# Side-chain changes in a nanobody against a Bradyrhizobium metallo-hydrolase

The starting design was a 116-residue nanobody, modelled with all three binding loops (CDRs) and part of its framework against an M20/M25/M40 family metallo-hydrolase from Bradyrhizobium. All structures and binding outcomes here were predicted in silico, not measured.

Target sequence: MSSNPFDAAAILDGIRRWVEIESPTERPDQVNKLADLVASGYRELPATVERVAGRDGCGDHLAVRSSWGQEAPGILVLSHLDTVHPMGFIERLPFKIDGDVAFGPGIYDMKGGAYLAYHAFRQICADSARPPLGITQLYVSDEEIGSPTSRALIEAEGRKAKYVLVTEPAR

Starting nanobody, numbered sequentially along the chain: QVQLVESGGGLVRTGGSLRLSCAASGSVSDDWIWKWYRQAPGLQREWIATILAGFPPDYASSVEGRFTGSRENEETVYLYLNNLEPEDTAVYYCEVFDRTTRRRYWGQGTQVTVSS

Predicted starting complex, target first:
């Protein structure tokens, strides 16, 4: 099977699956369904998944750590799983591709970028050589309300990181 | 900039009804997302409802079937509170979220007090 890192159809199918699990910040049961899917994607990769239980009406957070490079400062990738859209939004604006543009609730902010972070990690793991820096990928579930339950986690991981990448779109 | 003003709160007896409104001043858009929250003394703020033009409102389970949200126009949303109970006593807040700039705006709240 080809390991083409830029297989658009495969990438779009992956993004679709994340978009189709609606994850409003206020519905921790739904955010946790998406967190389950995301965590499952790392099951066969050289990474550990730490799941931080949600509180205060928010869903769980995921900290995914590469099996390499974790003894020194490395790369932190920040993503979030929650969206601002209400349940049912996807029935009126379903995932679809129109020309060069993909549409869907939360695709822009930020399931598209979050999936690409996951996809990039998979591609790195498929290469024969490991990069010198370790990678930690955070997926938080309360970003749309200011990260009240994930802030400590973000700050702790940020203090350890050499570089921080944010896959959320610029405003 | 957007300013939000809630109104319609007051004192009602158990089983009563109120209509809360949230009015925006300034430029707002049909695709902005409106939310209602409430906060009783000593408790955390509780999400109640989400309202977006063209979509059915979403409700917290604690109020579903008793509260109804609606959007009347670009600048005004309502929350109809029916079959009120003393546990519904709280300050009720509205929030609007601008999807383009990702800014949030909050009102100052309106007090609802439900007497037995």
């Amino acid at each position: 099977m080809s390991s083409n890192p830029f297989d658009a159809a495969a990438i779009l199918d992956g993004i679709r699956r994340w978009v189709e699990i609606e994850s409003p910040t206020e519905r921790p049961d739904q955010v946790n369904k998406l967190a389950d899917l995301v965590a499952s994607g790392y099951r066969e990769l050289p990474a550990t998944v730490e799941r931080v239980a949600g509180r205060d009406g928010c869903g769980d957070h995921l900290a995914v750590r590469s099996s390499w490079g974790q003894e020194a400062p490395g790369i932190l990738v920040l993503s979030h799983l929650d969206t601002v859209h209400p349940m049912g939004f996807i029935e009126r604006l379903p995932f679809k591709i129109d020309g060069d543009v993909a549409f869907g609730p939360g695709i822009y902010d930020m399931k598209g970028g979050a999936y690409l972070a996951y996809h990039a990690f998979r591609q790195i793991c498929a290469d024969s050589a490991r990069p010198p820096l370790g990678i930690t990928q955070l997926y938080v579930s309360d970003e749309e309300i200011g990260s009240p339950t994930s802030r400590a986690l973000i700050e702790a991981e940020g203090r350890k990181a050499k570089y921080v990448l944010v896959t959320e779109p610029a405003r | 900039q957007v300013q939000l003003v809630e109104s319609g709160g007051g004192l009602v007896r158990t089983g009563g009804s109120l209509r809360l409104s949230c009015a925006a001043s300034g430029s707002v858009s049909d695709d902005w997302i409106w939310k209602w929250y409430r906060q009783a003394p000593g408790l955390q703020r509780e999400w109640i409802a989400t309202i977006l033009a063209g979509f059915p409102p979403d409700y917290a389970s604690s109020v579903e079937g008793r509260f109804t949200g609606s959007r009347e126009n670009e600048e005004t949303v309502y929350l109809y509170l029916n079959n009120l109970e003393p546990e519904d006593t709280a300050v009720y807040y509205c929030e609007v979220f601008d999807r383009t700039t990702r800014r949030r705006y909050w009102g100052q709240g309106t007090q609802v007090t439900v007497s037995s």

The binder's Ile33, Thr50, Leu52, Phe55 and Phe97 covered a largely nonpolar target patch formed by Val84, His85, Pro86 and Phe89. Salt bridges surrounded it. Binder Lys35 paired with target Glu26 and binder Asp58 with target Arg27, while the CDR3 residues Arg102 and Arg104 met an acidic region including target Asp109 and Glu144. Each round changed the baseline, the best design up to that point.

## Round 1: Phe55Tyr and Arg99Gln

Phe55Tyr with Arg99Gln left predicted binding about level, and the baseline stood. In CDR2, tyrosine lay against target Phe89 and Arg92 as phenylalanine had. In CDR3, Gln99 turned a glancing contact with target His85 into a hydrogen bond, without evident net benefit.

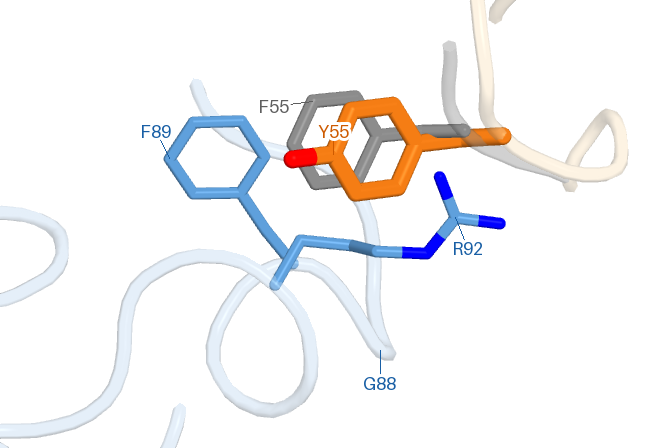
Phe55Tyr, with the old side chain gray, the new one orange, and target Gly88, Phe89 and Arg92 blue. These views use one predicted model apiece and draw its polar contacts as dashes; the discussion ignores those that don't recur across predictions.

## Round 2: Leu52Lys and Arg102Asp

Leu52Lys with Arg102Asp underperformed in silico, and the variant could not be placed reliably. Leu52 in CDR2 had covered target Pro86 and Phe89, and Arg102 had paired with target Asp109, Glu144 and Glu168. Either a charge on the nonpolar patch or an acid among acids could have been responsible.

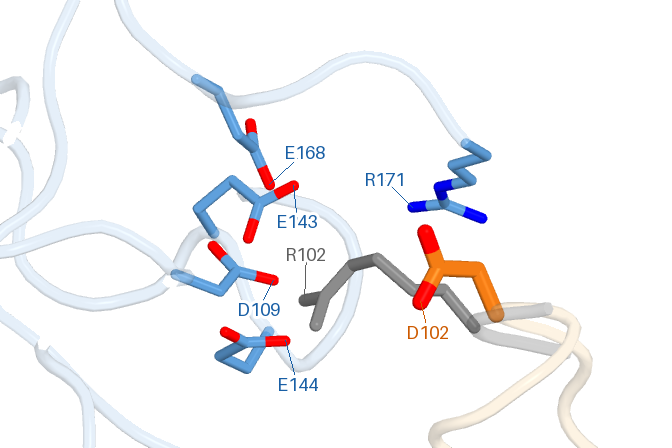
Arg102Asp laid onto the earlier pose, near target Asp109, Glu144, Glu168 and Arg171.

## Round 3: Asp58Leu

Asp58Leu in CDR2 gave a predicted loss. Leucine could not keep the salt bridge to target Arg27, and no dependable pose emerged, suggesting that this position preferred a polar group.

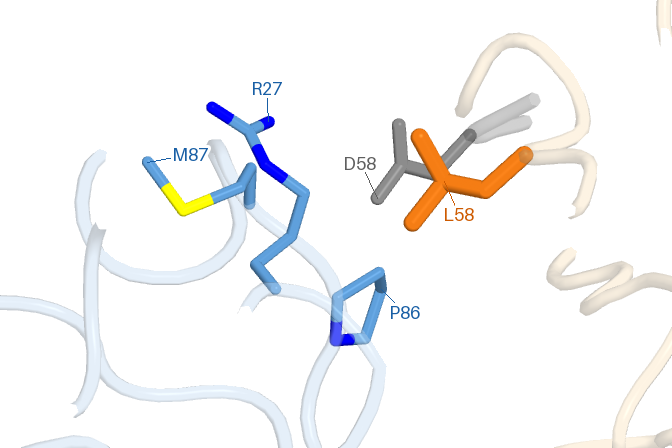
Asp58Leu with target Arg27, Pro86 and Met87.

## Round 4: Asp58Met and Phe97Asp

The variant carrying Asp58Met and Phe97Asp underperformed in silico. Its placement was uncertain, but it removed the acid facing target Arg27 and put a charge where a CDR3 ring had covered target Val84. Both were plausible costs.

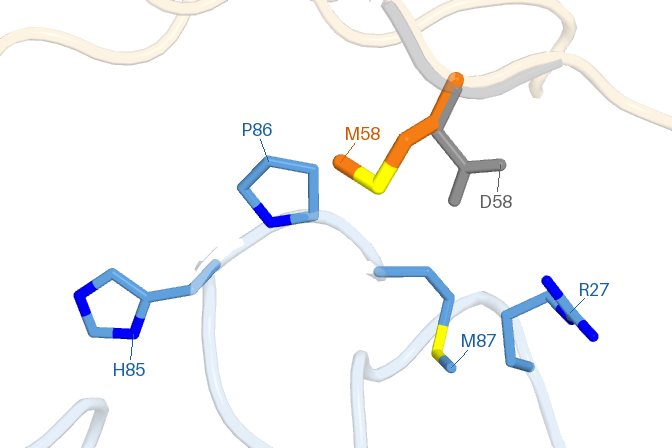
Asp58Met overlaid on the earlier pose, beside target Arg27, Pro86 and Met87.

## Round 5: Thr101Ser

Thr101Ser made no appreciable difference to the prediction and was not kept. This CDR3 threonine had no stable contact and serine only grazed target Arg171, consistent with a peripheral position.

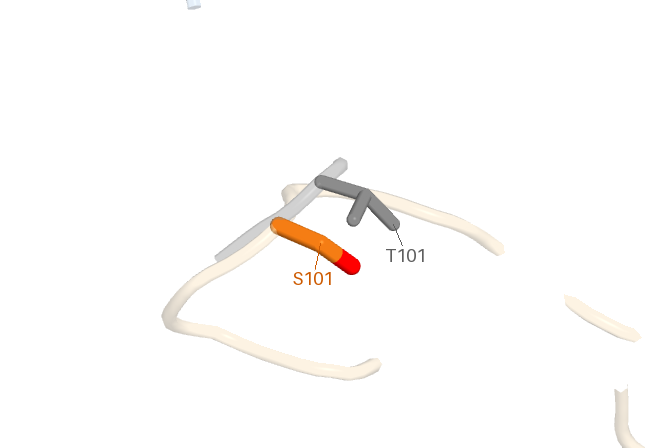
Thr101Ser, with no target residue near enough to draw.

## Round 6: Phe97Met

Phe97Met roughly matched the baseline in silico and was not adopted. Methionine still covered target Val84, so an aromatic ring seemed dispensable. Binder Ile33 lost its contact with target His85, and binder Arg104 its salt bridge to target Glu144, at no apparent net cost.

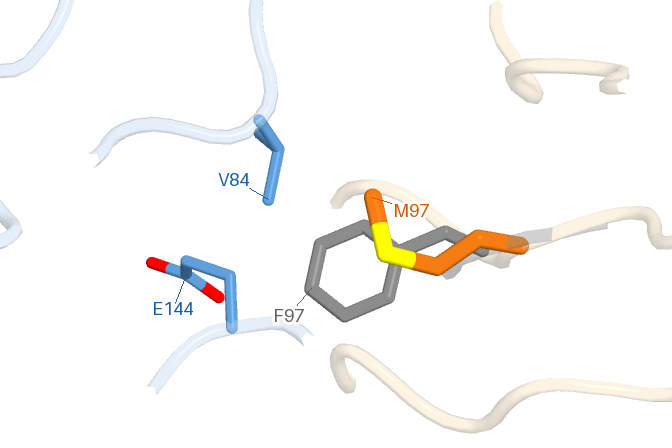
Phe97Met beside target Val84 and Glu144.

## Round 7: Phe55Leu

Phe55Leu produced a predicted gain and became the baseline. Phenylalanine had rested on target Phe89 and Arg92, whereas leucine settled against Gly88 and Phe89. The smaller side chain may have fitted closer to the backbone exposed at the glycine, although binder Ile33 lost touch with target His85.

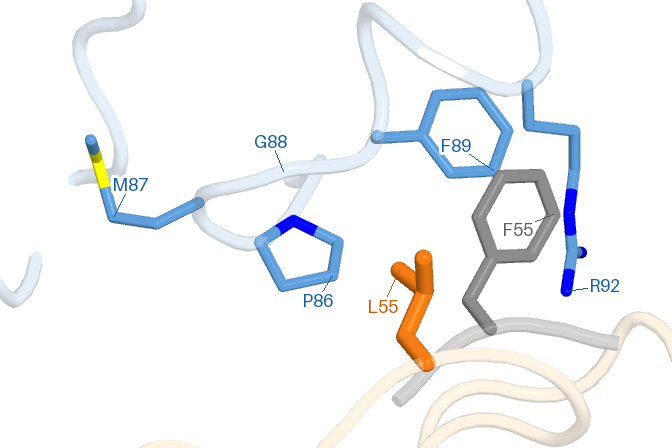
Phe55Leu with target Gly88, Phe89 and Arg92.

## Round 8: Asp31Gly and Leu52Arg

A large predicted loss followed Asp31Gly with Leu52Arg, and no reliable pose was found. Asp31 in CDR1 had lacked a steady partner, while Leu52 had lain against target Pro86, Phe89 and Arg92. Arginine on nonpolar surface beside another arginine was the likelier cause, though glycine could also have loosened CDR1.

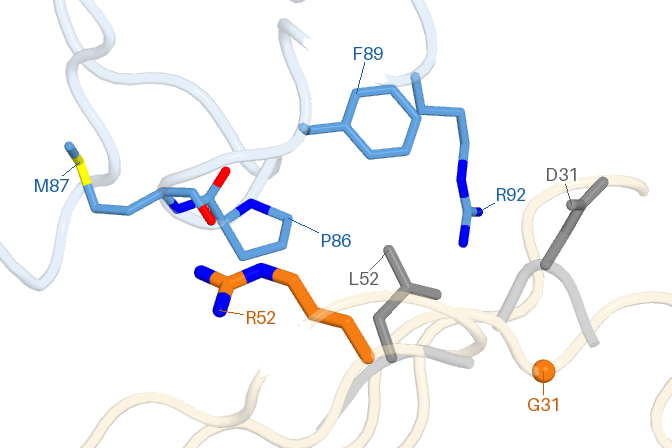
Leu52Arg and Asp31Gly laid onto the earlier pose, near target Pro86, Phe89 and Arg92.

## Round 9: Asp58His and Arg99Asn

Together, Asp58His and Arg99Asn underperformed in silico. His58 exchanged the salt bridge to target Arg27 for packing and a backbone hydrogen bond at target Met87. Asn99 gave up packing against target Phe89 and hydrogen-bonded to His85. New contacts from binder Ile33 and Arg102 apparently did not compensate, and neither change could be blamed alone.

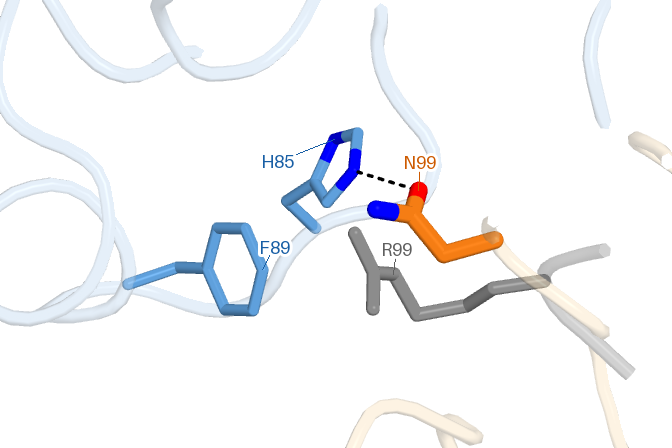
Arg99Asn beside target His85 and Phe89.

## Round 10: Leu52Glu

Leu52Glu underperformed by a wide margin in silico and left the pose unresolved. Even with target Arg92 nearby, an acid did not substitute for leucine, probably because covering target Pro86 and Phe89 would strip water from its charge.

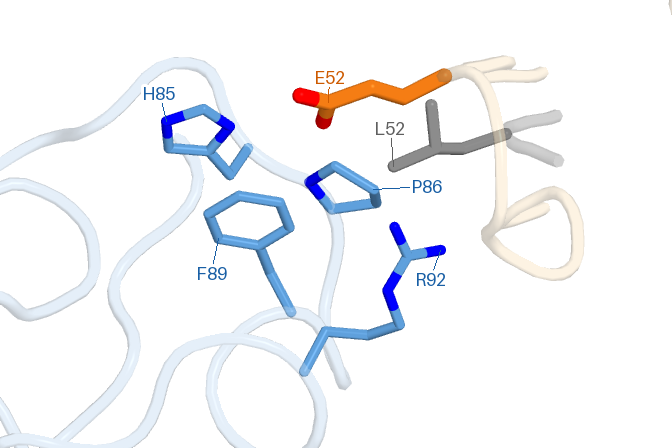
Leu52Glu with target His85, Pro86, Phe89 and Arg92.

## Round 11: Leu52Val and Arg99Leu

Leu52Val with Arg99Leu brought a large predicted gain, and both were carried forward. Valine kept target Pro86 and Phe89 covered but released Arg92. Leu99 lay against target His85 as well as Phe89, which arginine had already reached. Target Arg92 gained a salt bridge from binder Asp31 and a backbone hydrogen bond from binder Asp30, and the backbone of binder Tyr59 bonded to target Arg27. Leucine may have extended the nonpolar core while valine made room for Arg92, but their effects were not separated.

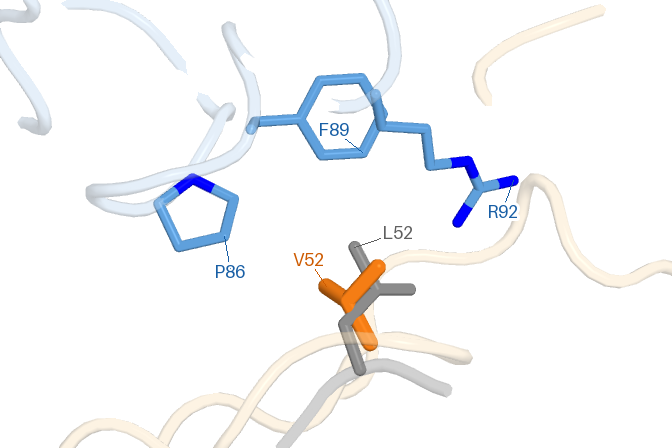
Leu52Val beside target Pro86, Phe89 and Arg92.

## Round 12: Leu55Glu

Leu55Glu caused a large predicted loss. Glutamate still touched target Phe89 and formed a salt bridge with Arg92, but the Gly88 contact disappeared, as did binder Asp31's bridge to that same arginine. The change seemed merely to swap ion pairs while sacrificing nonpolar packing.

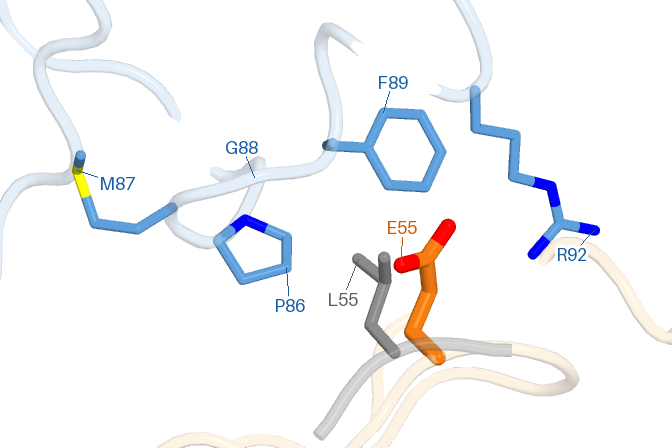
Leu55Glu with target Gly88, Phe89 and Arg92.

## Round 13: Ile33Leu and Lys35Leu

With Ile33Leu and Lys35Leu in CDR1, the design underperformed heavily in silico. Residue 33 shifted from target Val84 and His85 to Pro86, and Leu35 only brushed target Glu26, lysine's former salt-bridge partner. Binder Val52 also came away from target Pro86 and Phe89, suggesting a disturbance that spread across the patch.

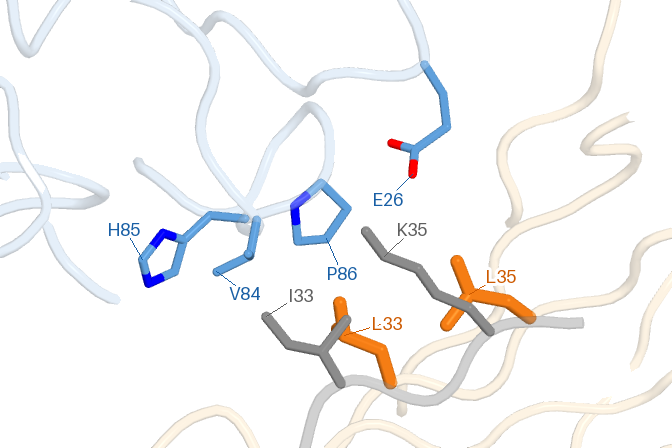
Ile33Leu and Lys35Leu near target Glu26, Val84, His85 and Pro86.

## Round 14: Ile33Val and Leu99Lys

Combining Ile33Val and Leu99Lys led to a large predicted loss, with no trustworthy pose. Valine shortened the side chain that had covered target Val84 and His85, and lysine brought charge to the position facing target His85 and Phe89. Either could have weakened the core.

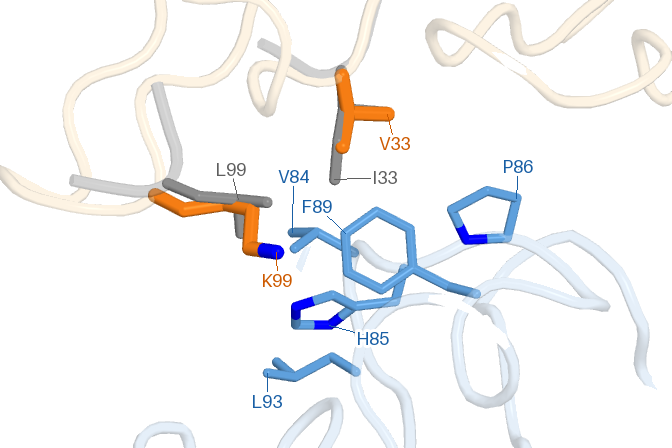
Leu99Lys and Ile33Val overlaid on the earlier pose, near target Val84, His85 and Phe89.

## Round 15: Val52Trp and Leu99Asp

Val52Trp plus Leu99Asp underperformed the baseline in silico. Tryptophan met target Phe89 and Arg92 but left Pro86, while Asp99 traded packing against target His85 and Phe89 for a hydrogen bond to His85. Binder Asp30, Asp31 and Ala53 all lost their bonds to target Arg92, perhaps because the bulky ring crowded it.

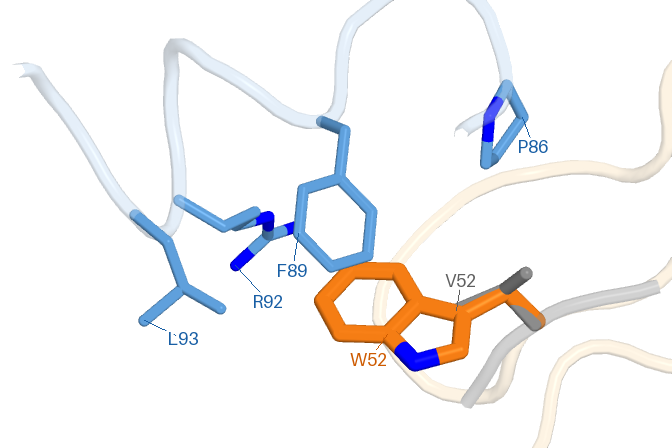
Val52Trp with target Pro86, Phe89, Arg92 and Leu93.

## Round 16: Thr50Ser and Phe97Tyr

The prediction was essentially unmoved by Thr50Ser with Phe97Tyr, so the baseline remained. Ser50 in CDR2 still touched target Pro86, and Tyr97 still covered target Val84, in keeping with two conservative changes.

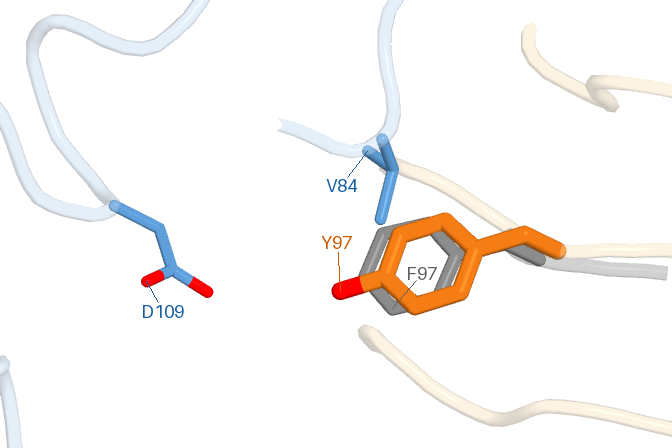
Phe97Tyr beside target Val84 and Asp109.

## Round 17: Arg104Asn

Arg104Asn resulted in a predicted loss. Arginine had held target Glu144 through both a salt bridge and a hydrogen bond to its backbone. Asparagine made no lasting contact, presumably lacking the reach and the charge.

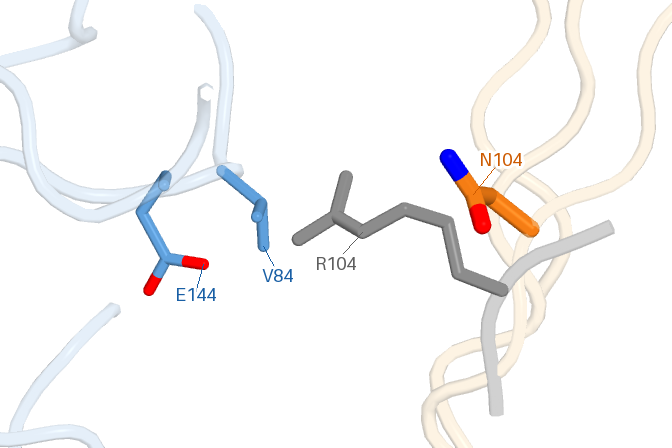
Arg104Asn with target Val84 and Glu144.

## Round 18: Trp32Tyr and Asp58Asn

Trp32Tyr with Asp58Asn outperformed the baseline in silico and replaced it. Position 32 in CDR1 had no stable target contact before or after. Asn58 exchanged the salt bridge with target Arg27 for a hydrogen bond to the backbone of target Met87, and binder Tyr59 also let go of Arg27. The contacts did not readily explain the gain, since His58 had bonded similarly in a variant that underperformed. An indirect effect of Tyr32 remained possible.

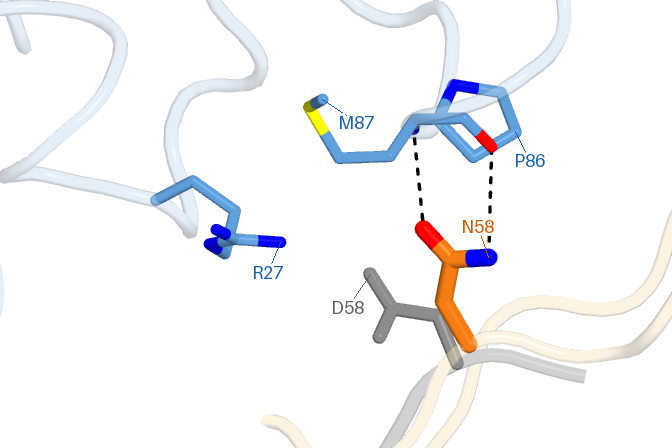
Asp58Asn beside target Arg27, Pro86 and Met87.

## The final design and what the predictions favored

The best design carried Trp32Tyr, Leu52Val, Phe55Leu, Asp58Asn and Arg99Leu, and it far outperformed the start in silico, with a confidently predicted interface.

Final sequence: QVQLVESGGGLVRTGGSLRLSCAASGSVSDDYIWKWYRQAPGLQREWIATIVAGLPPNYASSVEGRFTGSRENEETVYLYLNNLEPEDTAVYYCEVFDLTTRRRYWGQGTQVTVSS

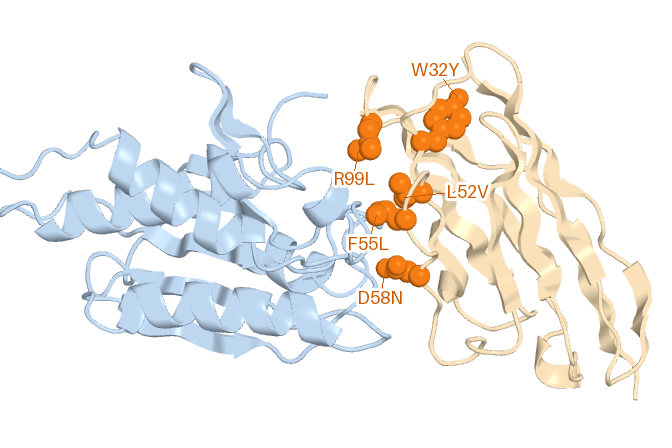
The whole final complex, with the target pale blue, the binder pale orange and the changed side chains as orange spheres.

The predictions favored moderately sized nonpolar side chains over the target stretch from Val84 to Phe89. On the binder, these were Ile33, Val52, Leu55 and Leu99, of which only Leu55 was shown to help on its own. Binder position 97 accepted phenylalanine, methionine or tyrosine against target Val84, and position 50 accepted threonine or serine against target Pro86.

Around that core, the favored design matched charges: binder Asp31 with target Arg92, binder Lys35 with target Glu26, binder Arg102 with target Asp109, and binder Arg104 with target Glu144. Designs with a small polar residue at binder position 58, aspartate or asparagine, fared better than those with leucine, methionine or histidine.

The predictions most clearly disfavored glutamate at binder positions 52 and 55, even where it formed a salt bridge, and also penalized replacing Arg104 with asparagine. Paired changes argued less directly against introducing other charges at binder positions 52, 97 or 99, placing a bulky ring at 52, or removing the positive charges at 35 and 102.